# A nanobody against the UPF0235 protein FHS83_001546

The surface covered by this nanobody joined the strands of a small protein to a helix near its C-terminus, mixing hydrophobic side chains with charges of both signs. The target was the UPF0235 protein FHS83_001546 from Alphaproteobacteria. Every structure and binding outcome described here was computed, and none was measured.

Target sequence: MDETVTFHVRLTPKGGRDAVEGWETASDGSRHVKARVRAVPEDGKANAALVQLLAKTLGVPKSAIEIVAGATARLKRIEARGENLRARLEAL

Starting nanobody: QVQLVESGGGLVQAGGSLRLSCAASGRTSDIGAIGWFRQAPGKEREIVGAIDWRIGIEYYADSVRGRVTISRDYAQNTVYLQMNSLKPEDTAVYYCAANPNRRRILYRIISEYAYWGQGTQVTVSS

Predicted starting complex, target first:
């Protein structure tokens, strides 16, 4: 059940802590993961912190996590590689 | 029962783009995932990608990653397959299908998909 999957994350930079805060339903019905990081938003610092946080949360190396769209936006498209990722993501 | 109807197929030039639609009706709360599959002449039906119905994570086959995107219109229960940078090898009948397993979803396993549309032809000219 190893797979590469894609999901969306809404990131709050300068958020006082590094945390994955679970799934949220947007007003259009779509679903995304909420996350926050202490890092400032500038020049990839929050993005690098998000990749590290997601890797730790999902139990995969940082190289298995990639922001594939939305690098300059709060809502980001994330690609992740690993085993049982659907189960790990559902549990958030 | 889930009913699925594909649309949006047609003839497109290599390098072009096309968007397919899959309208889902019936007991759509029973859907675990919607998958897009394709079958070229003389070949077996293969997964293109899938979207998890509940949490919206997406799976893509390696042969199409970076070129396709699956999305969903939640108001209309319609799933889209956006295909870009099309190649003649993408020529196939495209099917959407529903996997009713909502807990341990095996996105790429064709035998897990119980409900199928009738297909829409995509032809990519060289």
């Amino acid at each position: 059940m190893d797979e590469t999957v894609t999901f969306h994350v809404r990131l709050t930079p300068k958020g006082g802590r590094d945390a994955v805060e679970g799934w949220e339903t947007a007003s259009d019905g779509s679903r995304h993961v909420k996350a926050r990081v202490r890092a400032v938003p500038e020049d990839g610092k929050a993005n690098a912190a998000l990749v590290q946080l997601l890797a730790k949360t999902l139990g995969v190396p940082k190289s298995a996590i990639e922001i594939v769209a939305g690098a300059t936006a709060r809502l980001k498209r994330i690609e992740a590689r690993g085993e049982n990722l659907r189960a790990r993501l559902e549990a958030l | 029962q889930v009913q699925l109807v594909e649309s949006g197929g047609g003839l497109v030039q290599a390098g072009g783009s096309l968007r397919l639609s899959c309208a889902a009706s019936g007991r759509t709360s029973d859907i675990g995932a919607i998958g897009w599959f394709r079958q070229a002449p003389g070949k077996e039906r293969e997964i293109v990608g899938a979207i998890d119905w509940r949490i919206g994570i997406e799976y893509y086959a390696d042969s199409v990653r970076g070129r396709v995107t699956i999305s969903r219109d939640y108001a209309q229960n319609t799933v889209y397959l956006q295909m870009n940078s099309l190649k003649p090898e993408d020529t196939a009948v495209y099917y959407c299908a529903a996997n009713p397993n909502r807990r341990r979803i095996l996105y790429r396993i064709i035998s897990e998909y119980a409900y199928w549309g009738q297909g829409t032809q995509v032809t990519v000219s060289s």

Residues are numbered sequentially along each chain, without an antibody numbering scheme.

In the starting model, the nanobody's CDR2 did much of the touching. Its I55 and I57 lay against a patch formed by the target's V5, F7, W23 and L89 and the flanks of R86 and E90. Binder D52 paired with target R86, while binder E58 made a backbone hydrogen bond with T6 and a salt bridge with R77. From CDR3, I105 and Y107 rested on R86. In the framework, R65 paired with target E79, and Y74 leaned on G29 and S30.

Each design was compared with the current lead, the best design up to that point, beginning with this one.

## D52N/G56K/Y107S

Let's talk about D52N/G56K/Y107S. It was predicted to hurt binding severely, and no reliable pose emerged. D52N removed the charge that paired with target R86, and Y107S removed the ring lying against the same arginine. G56K added a long, positive side chain where CDR2 had only grazed target T6. Any of these could have been responsible, and the starting design remained the lead.

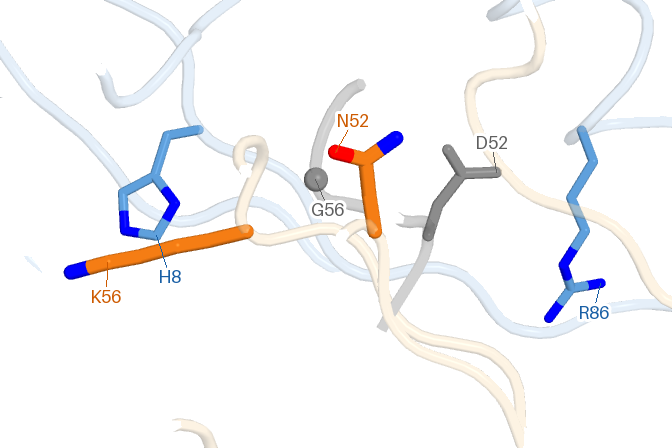
G56K and D52N are shown with target H8 and R86, with old side chains in gray, new ones in orange and target residues in blue. Only one of the repeated predictions is pictured each time, with dashes for its possible hydrogen bonds; the text follows the consensus of the predictions, so the two can differ.

## D52R/I105Q

The D52R/I105Q change hurt predicted binding badly, again leaving the nanobody without a dependable placement. D52R put a positive charge where an acid had met target R86, plausibly turning attraction into repulsion. I105Q made a hydrophobic neighbor of R86 polar. The lead stayed as it was.

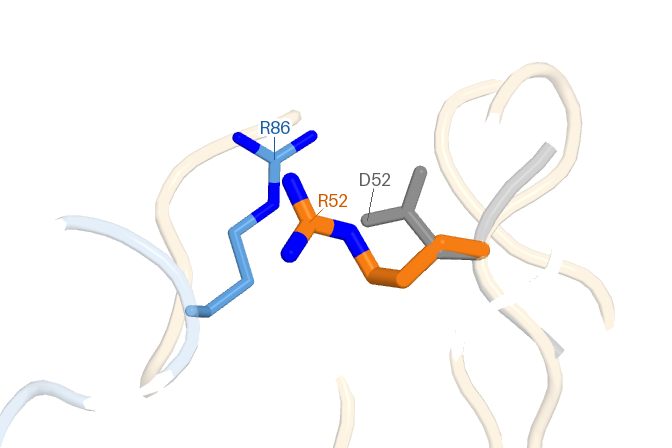
D52R is shown beside target R86, with the variant laid onto the earlier design's pose.

## R54L/I55F

Predicted binding strength for the R54L/I55F variant seemed higher than for the current lead. In CDR2, R54 had formed a salt bridge with target E90 but also sat close to the positive R31 and R86. Leucine gave up the bridge and merely brushed R31. F55 kept the isoleucine's contacts with W23 and E90 and reached R31 and R86 as well, although binder I57 slipped off R86.

Relief of charge repulsion, broader packing or both may explain the gain. This design became the lead.

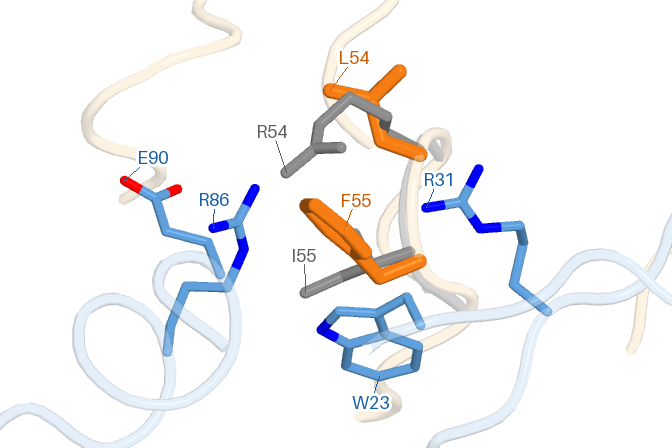
I55F and R54L are shown among target W23, R31, R86 and E90.

## F55L/R104E/R108G

F55L/R104E/R108G improved predicted binding greatly. The smaller L55 still covered target W23 and E90 but let go of R31 and R86. In CDR3, R104 had made no lasting contact, whereas E104 settled against target N84. R108G traded a salt bridge with target E3 for a backbone hydrogen bond to it.

Neighbors shifted too. Binder Y59 and Y107 now packed against E3, and Y107 gained a backbone hydrogen bond to it while losing its hydrogen bond to R86. Binder E58 lost its packing on T6. Glycine may have let CDR3 fit closer to the target's first strand, though no mutation was tested alone. This became the lead, carrying L54, L55, E104 and G108 forward.

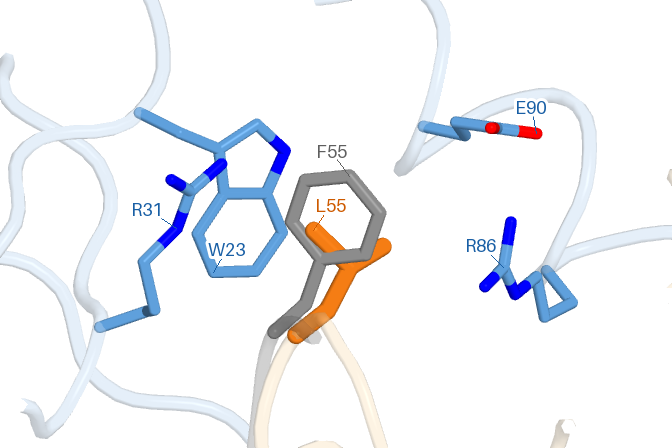
F55L is shown with target W23, R31, R86 and E90.

## E58Y/R102K/I109L

Next, consider E58Y/R102K/I109L. It made little difference to predicted binding. Y58 lost the salt bridge with target R77 but packed on T6 and kept the backbone hydrogen bond there, which needs no particular side chain. In CDR3, K102 made a backbone hydrogen bond to target R86, which R102 had only skimmed, and L109 covered M1 as isoleucine had. Binder I57 returned to R86.

The R77 bridge thus appeared replaceable, at least alongside these gains. The mutations were not kept.

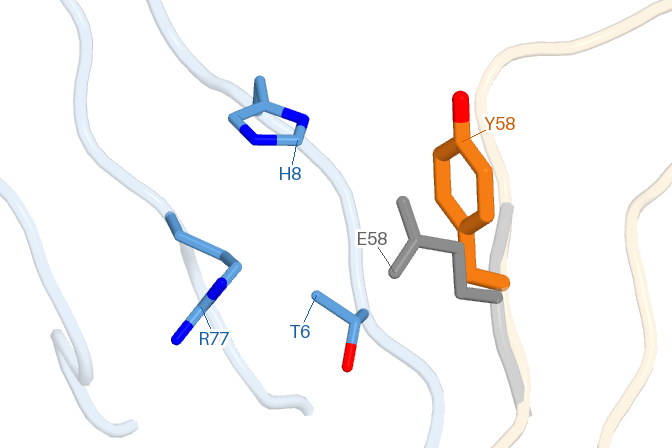
E58Y is shown with target T6, H8 and R77.

## D52H/L55F/G56P

The D52H/L55F/G56P change was very damaging to predicted binding, and no trustworthy pose was found. Histidine could not supply the negative charge that D52 offered target R86, and proline restricted the backbone at a flexible glycine near T6. Phenylalanine at 55 had already been accommodated against target W23 in an earlier lead, so suspicion fell more on the other mutations. The lead was unchanged.

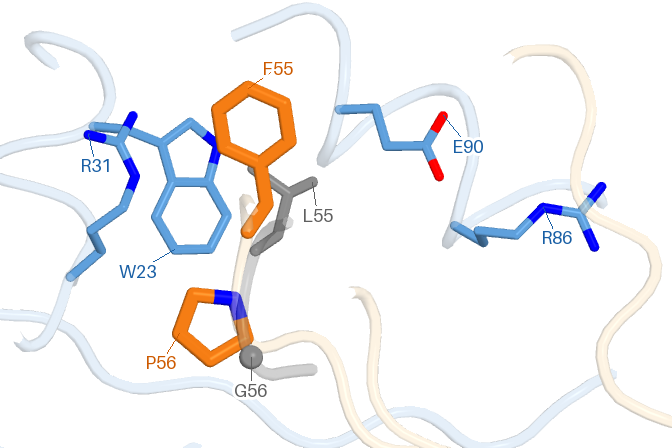
L55F and G56P are shown with target W23, R31, R86 and E90.

## G56P/Y107W

Computed binding strength for G56P/Y107W fell far below that of the current lead. P56 made new contacts with target W23 and R31, and binder I57 and R102 engaged R86. However, where Y107 had spanned target E3, V5 and R86, the bulkier tryptophan held only R86. The backbone hydrogen bonds from 107 and 108 to E3 disappeared, as did Y59's packing there.

The new contacts apparently did not compensate for losing hold of the first strand, and the design was dropped.

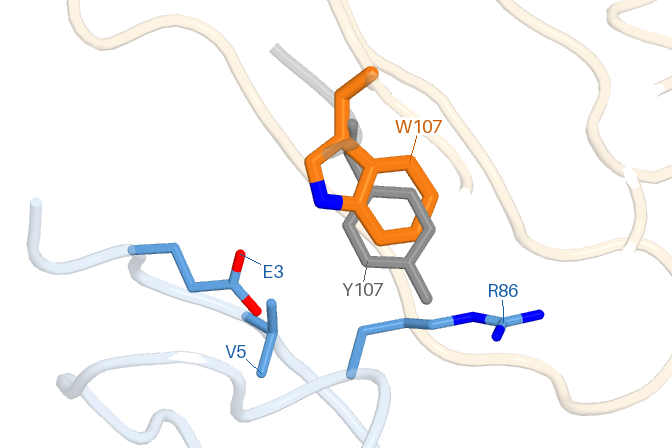
Y107W is shown with target E3, V5 and R86.

## I105F/L106M/Y107Q

I105F/L106M/Y107Q weakened predicted binding. Within CDR3, F105 stayed on target R86, but Q107 made no persistent contact, and binder Y59 and G108 lost E3. M106 left target M1 and lay against E3, V5 and R86, the residues the tyrosine had covered.

That partial replacement may have limited the damage, together with a new salt bridge from binder R102 to E90 and packing by E58 and R65 on target T6 and T4. The lead held.

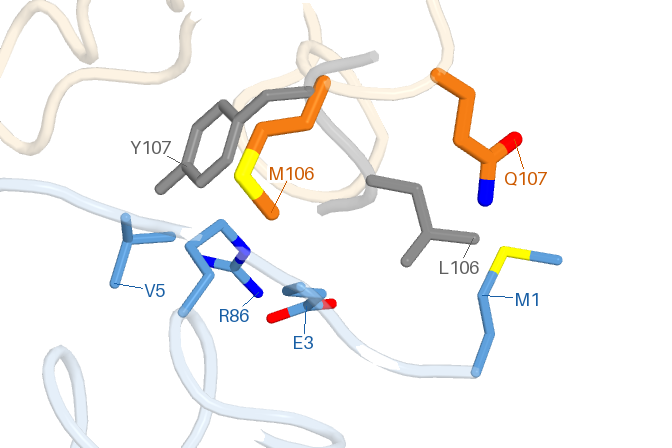
L106M and Y107Q are shown with target M1, E3, V5 and R86.

## W53F/N99E/A114D

Now take W53F/N99E/A114D. It was predicted to hurt binding sharply. None of these positions, 53 in CDR2 or 99 and 114 in CDR3, touched the target steadily before or after, so their own contacts did not explain the result.

Elsewhere, binder Y59 and Y107 came away from target E3, while Y107 regained its hydrogen bond to R86 and E58 its packing on T6. The mutations may have altered the support of the loops, or the added acids may have disfavored an approach to E3. They were discarded.

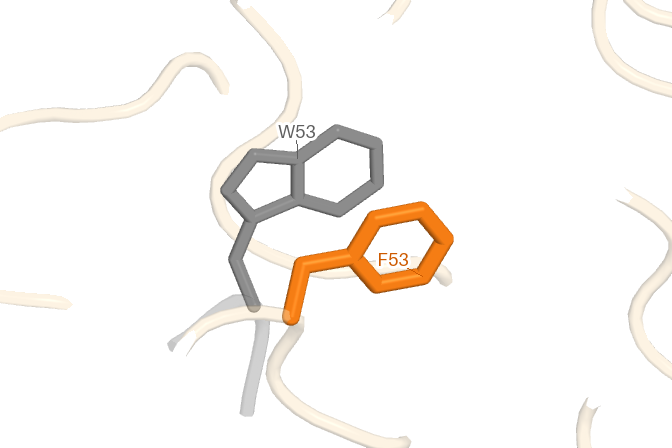
W53F is shown with no target residue close enough to be drawn.

## L54K/L55Y/E58V

The L54K/L55Y/E58V change greatly reduced predicted binding and left no credible pose. Within CDR2, K54 restored a positive charge near target R31 and R86, Y55 brought a larger, more polar group to the site on W23, and V58 removed the partner of R77. Since Y58 had been tolerated without that bridge, its loss alone seemed an unlikely explanation. The lead was retained.

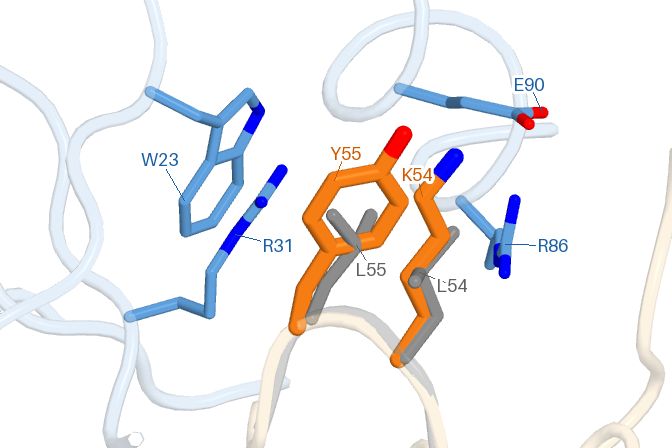
L55Y and L54K are shown with target W23, R31, R86 and E90, with the variant laid onto the earlier design's pose.

## Y107L/G108N

Modelled binding strength for Y107L/G108N seemed much lower than for the current lead. L107 still touched target R86 but no longer reached E3 or V5, and N108 had no stable contact. Neither kept its backbone hydrogen bond to E3. Extra packing by binder I57, E58 and R65 on target R86, T6 and T4 did not rescue the design.

The tyrosine's reach, the glycine's conformational freedom or both probably mattered. The lead stood.

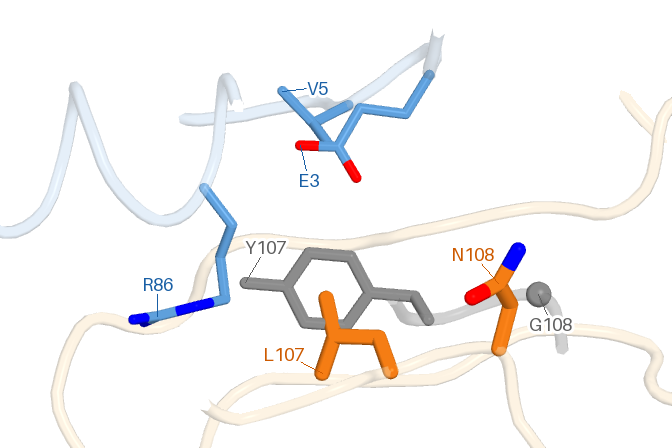
Y107L and G108N are shown with target E3, V5 and R86.

## G56H/Y59S/G108N

G56H/Y59S/G108N weakened predicted binding drastically. H56 approached target T6, F7, H8, S30 and R31 without sitting firmly on any. Y59S removed the CDR2 ring that had rested on E3, leaving only a glancing contact with T4, and N108 again failed to engage.

Although unmutated, binder Y107 lost E3 and V5 and hydrogen-bonded to R86 instead. This suggested that its placement depended on the residues around it. Nothing was carried forward.

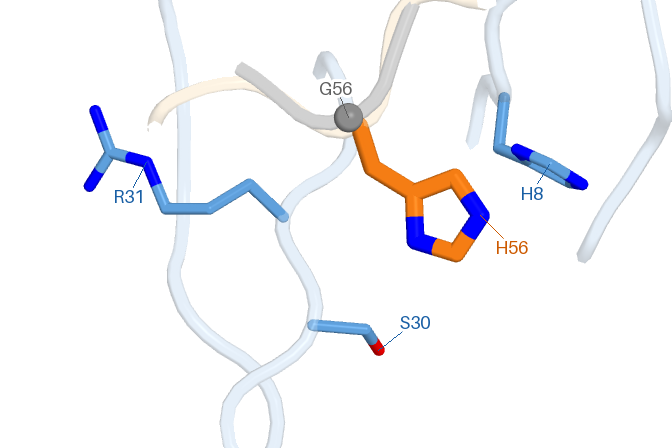
G56H is shown with target H8, S30 and R31.

## L54M/Y59P/L106Y

Let's turn to L54M/Y59P/L106Y. It was expected to hurt binding heavily, and the complex could not be modelled with confidence. L54M was a mild exchange at the fringe of target R31, R86 and E90. Y59P removed a ring from target E3 and a backbone NH from the binder's strand, while L106Y enlarged a side chain fitted against M1 and E3. These last two seemed the likelier causes, and the lead stayed.

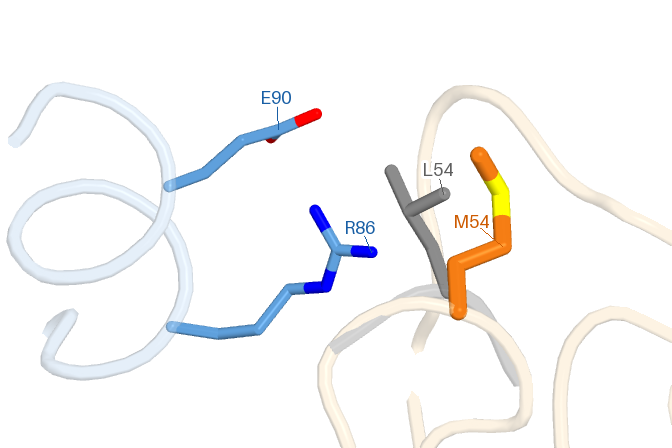
L54M is shown with target R86 and E90.

## Y59F/I105F

The Y59F/I105F change was roughly neutral for predicted binding. F59 packed on target E3 as tyrosine had, suggesting that the hydroxyl was dispensable. F105 took the isoleucine's place against target R86, whose long side chain can accommodate either aliphatic or aromatic neighbors. With no clear gain, the lead was kept.

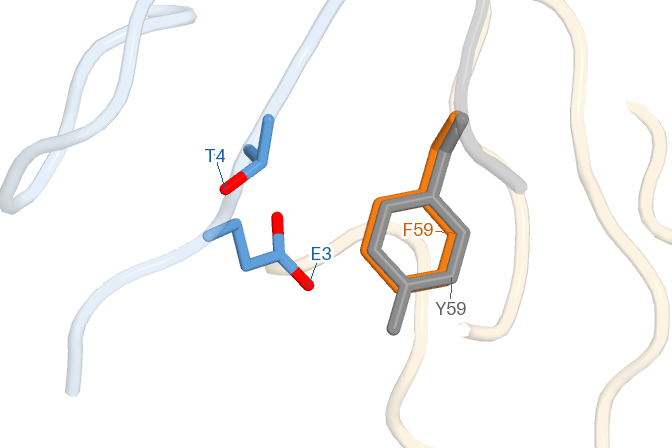
Y59F is shown with target E3 and T4.

## Y59K/R103S/L106F

Predicted binding strength for Y59K/R103S/L106F was far lower than for the current lead. K59 formed a salt bridge with target E3, but F106 lost the leucine's contacts with M1 and E3. Position 103 in CDR3 remained marginal, with serine just grazing R86.

Binder I105 left R86 and Y107 left E3. Meanwhile E58 packed on T6, and R102 gained a backbone hydrogen bond to R86 at the price of bringing like charges together. The new salt bridge apparently could not offset a disturbed CDR3, and the design was set aside.

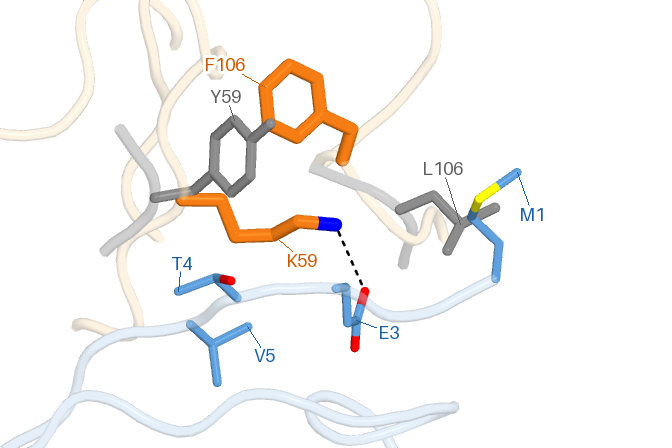
Y59K and L106F are shown with target M1, E3, T4 and V5.

## L54K/L55I/G108T

L54K/L55I/G108T weakened computed binding substantially. CDR2 looked well placed: K54 formed a salt bridge with target E90, I55 covered W23 and E90 as leucine had, I57 touched R86, and Y60 hydrogen-bonded to R77. Yet T108 made no sustained contact, and binder Y59 and Y107 both lost E3.

As in the designs with N108, replacing the glycine coincided with a weaker hold on the first strand, though K54 may also have contributed. The lead did not change.

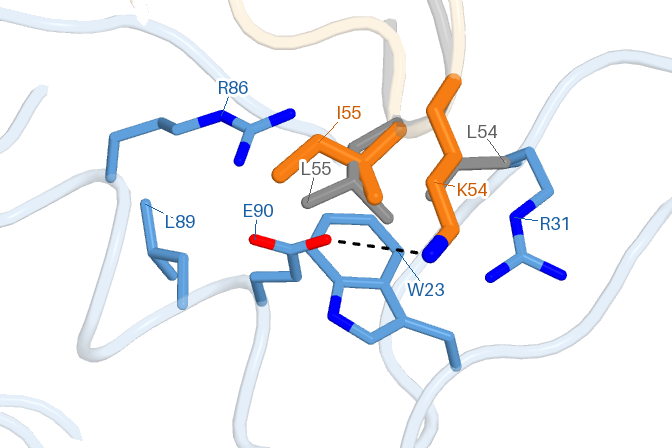
L55I and L54K are shown with target W23, R31, R86, L89 and E90.

## The final design

The best design overall came from R54L/I55F followed by F55L/R104E/R108G, and so differed from the start by R54L/I55L/R104E/R108G. It was predicted to bind far better than the starting nanobody, with a confidently modelled interface.

Final nanobody: QVQLVESGGGLVQAGGSLRLSCAASGRTSDIGAIGWFRQAPGKEREIVGAIDWLLGIEYYADSVRGRVTISRDYAQNTVYLQMNSLKPEDTAVYYCAANPNRREILYGIISEYAYWGQGTQVTVSS

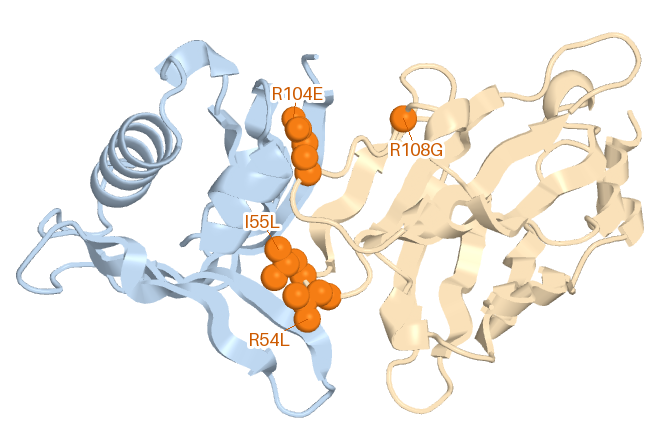
The whole final complex is shown with the target in pale blue, the binder in pale orange and the side chains that differ from the start as orange spheres.

## What this target wants from a binder

The predictions favored a close fit around target E3 and its neighbors M1 and V5. On the binder, this meant tyrosine at 107 and glycine at 108, both hydrogen-bonding to E3 through the backbone, with tyrosine or phenylalanine at 59, leucine at 106 and isoleucine or leucine at 109. Salt bridges to E3 from 59 or 108 appeared only in weaker designs.

Around the helix, they favored aspartate at binder 52 to pair with target R86, and isoleucine or phenylalanine at 105 to pack against it. Hydrophobic L55 and I57 covered target W23, V5 and L89, with an uncharged leucine at 54 alongside and E104 against target N84. Binder 58 supplied a backbone hydrogen bond to T6 as either glutamate or tyrosine, while framework R65 and Y74 held the edges at target E79 and G29/S30.

The predictions disfavored designs that replaced D52, G56, Y107 or G108, returned a positive charge to 54, or put an aromatic ring at 106. Changes away from the contact surface could be costly too. Because the mutations always came in groups, these preferences remain inferences about individual positions.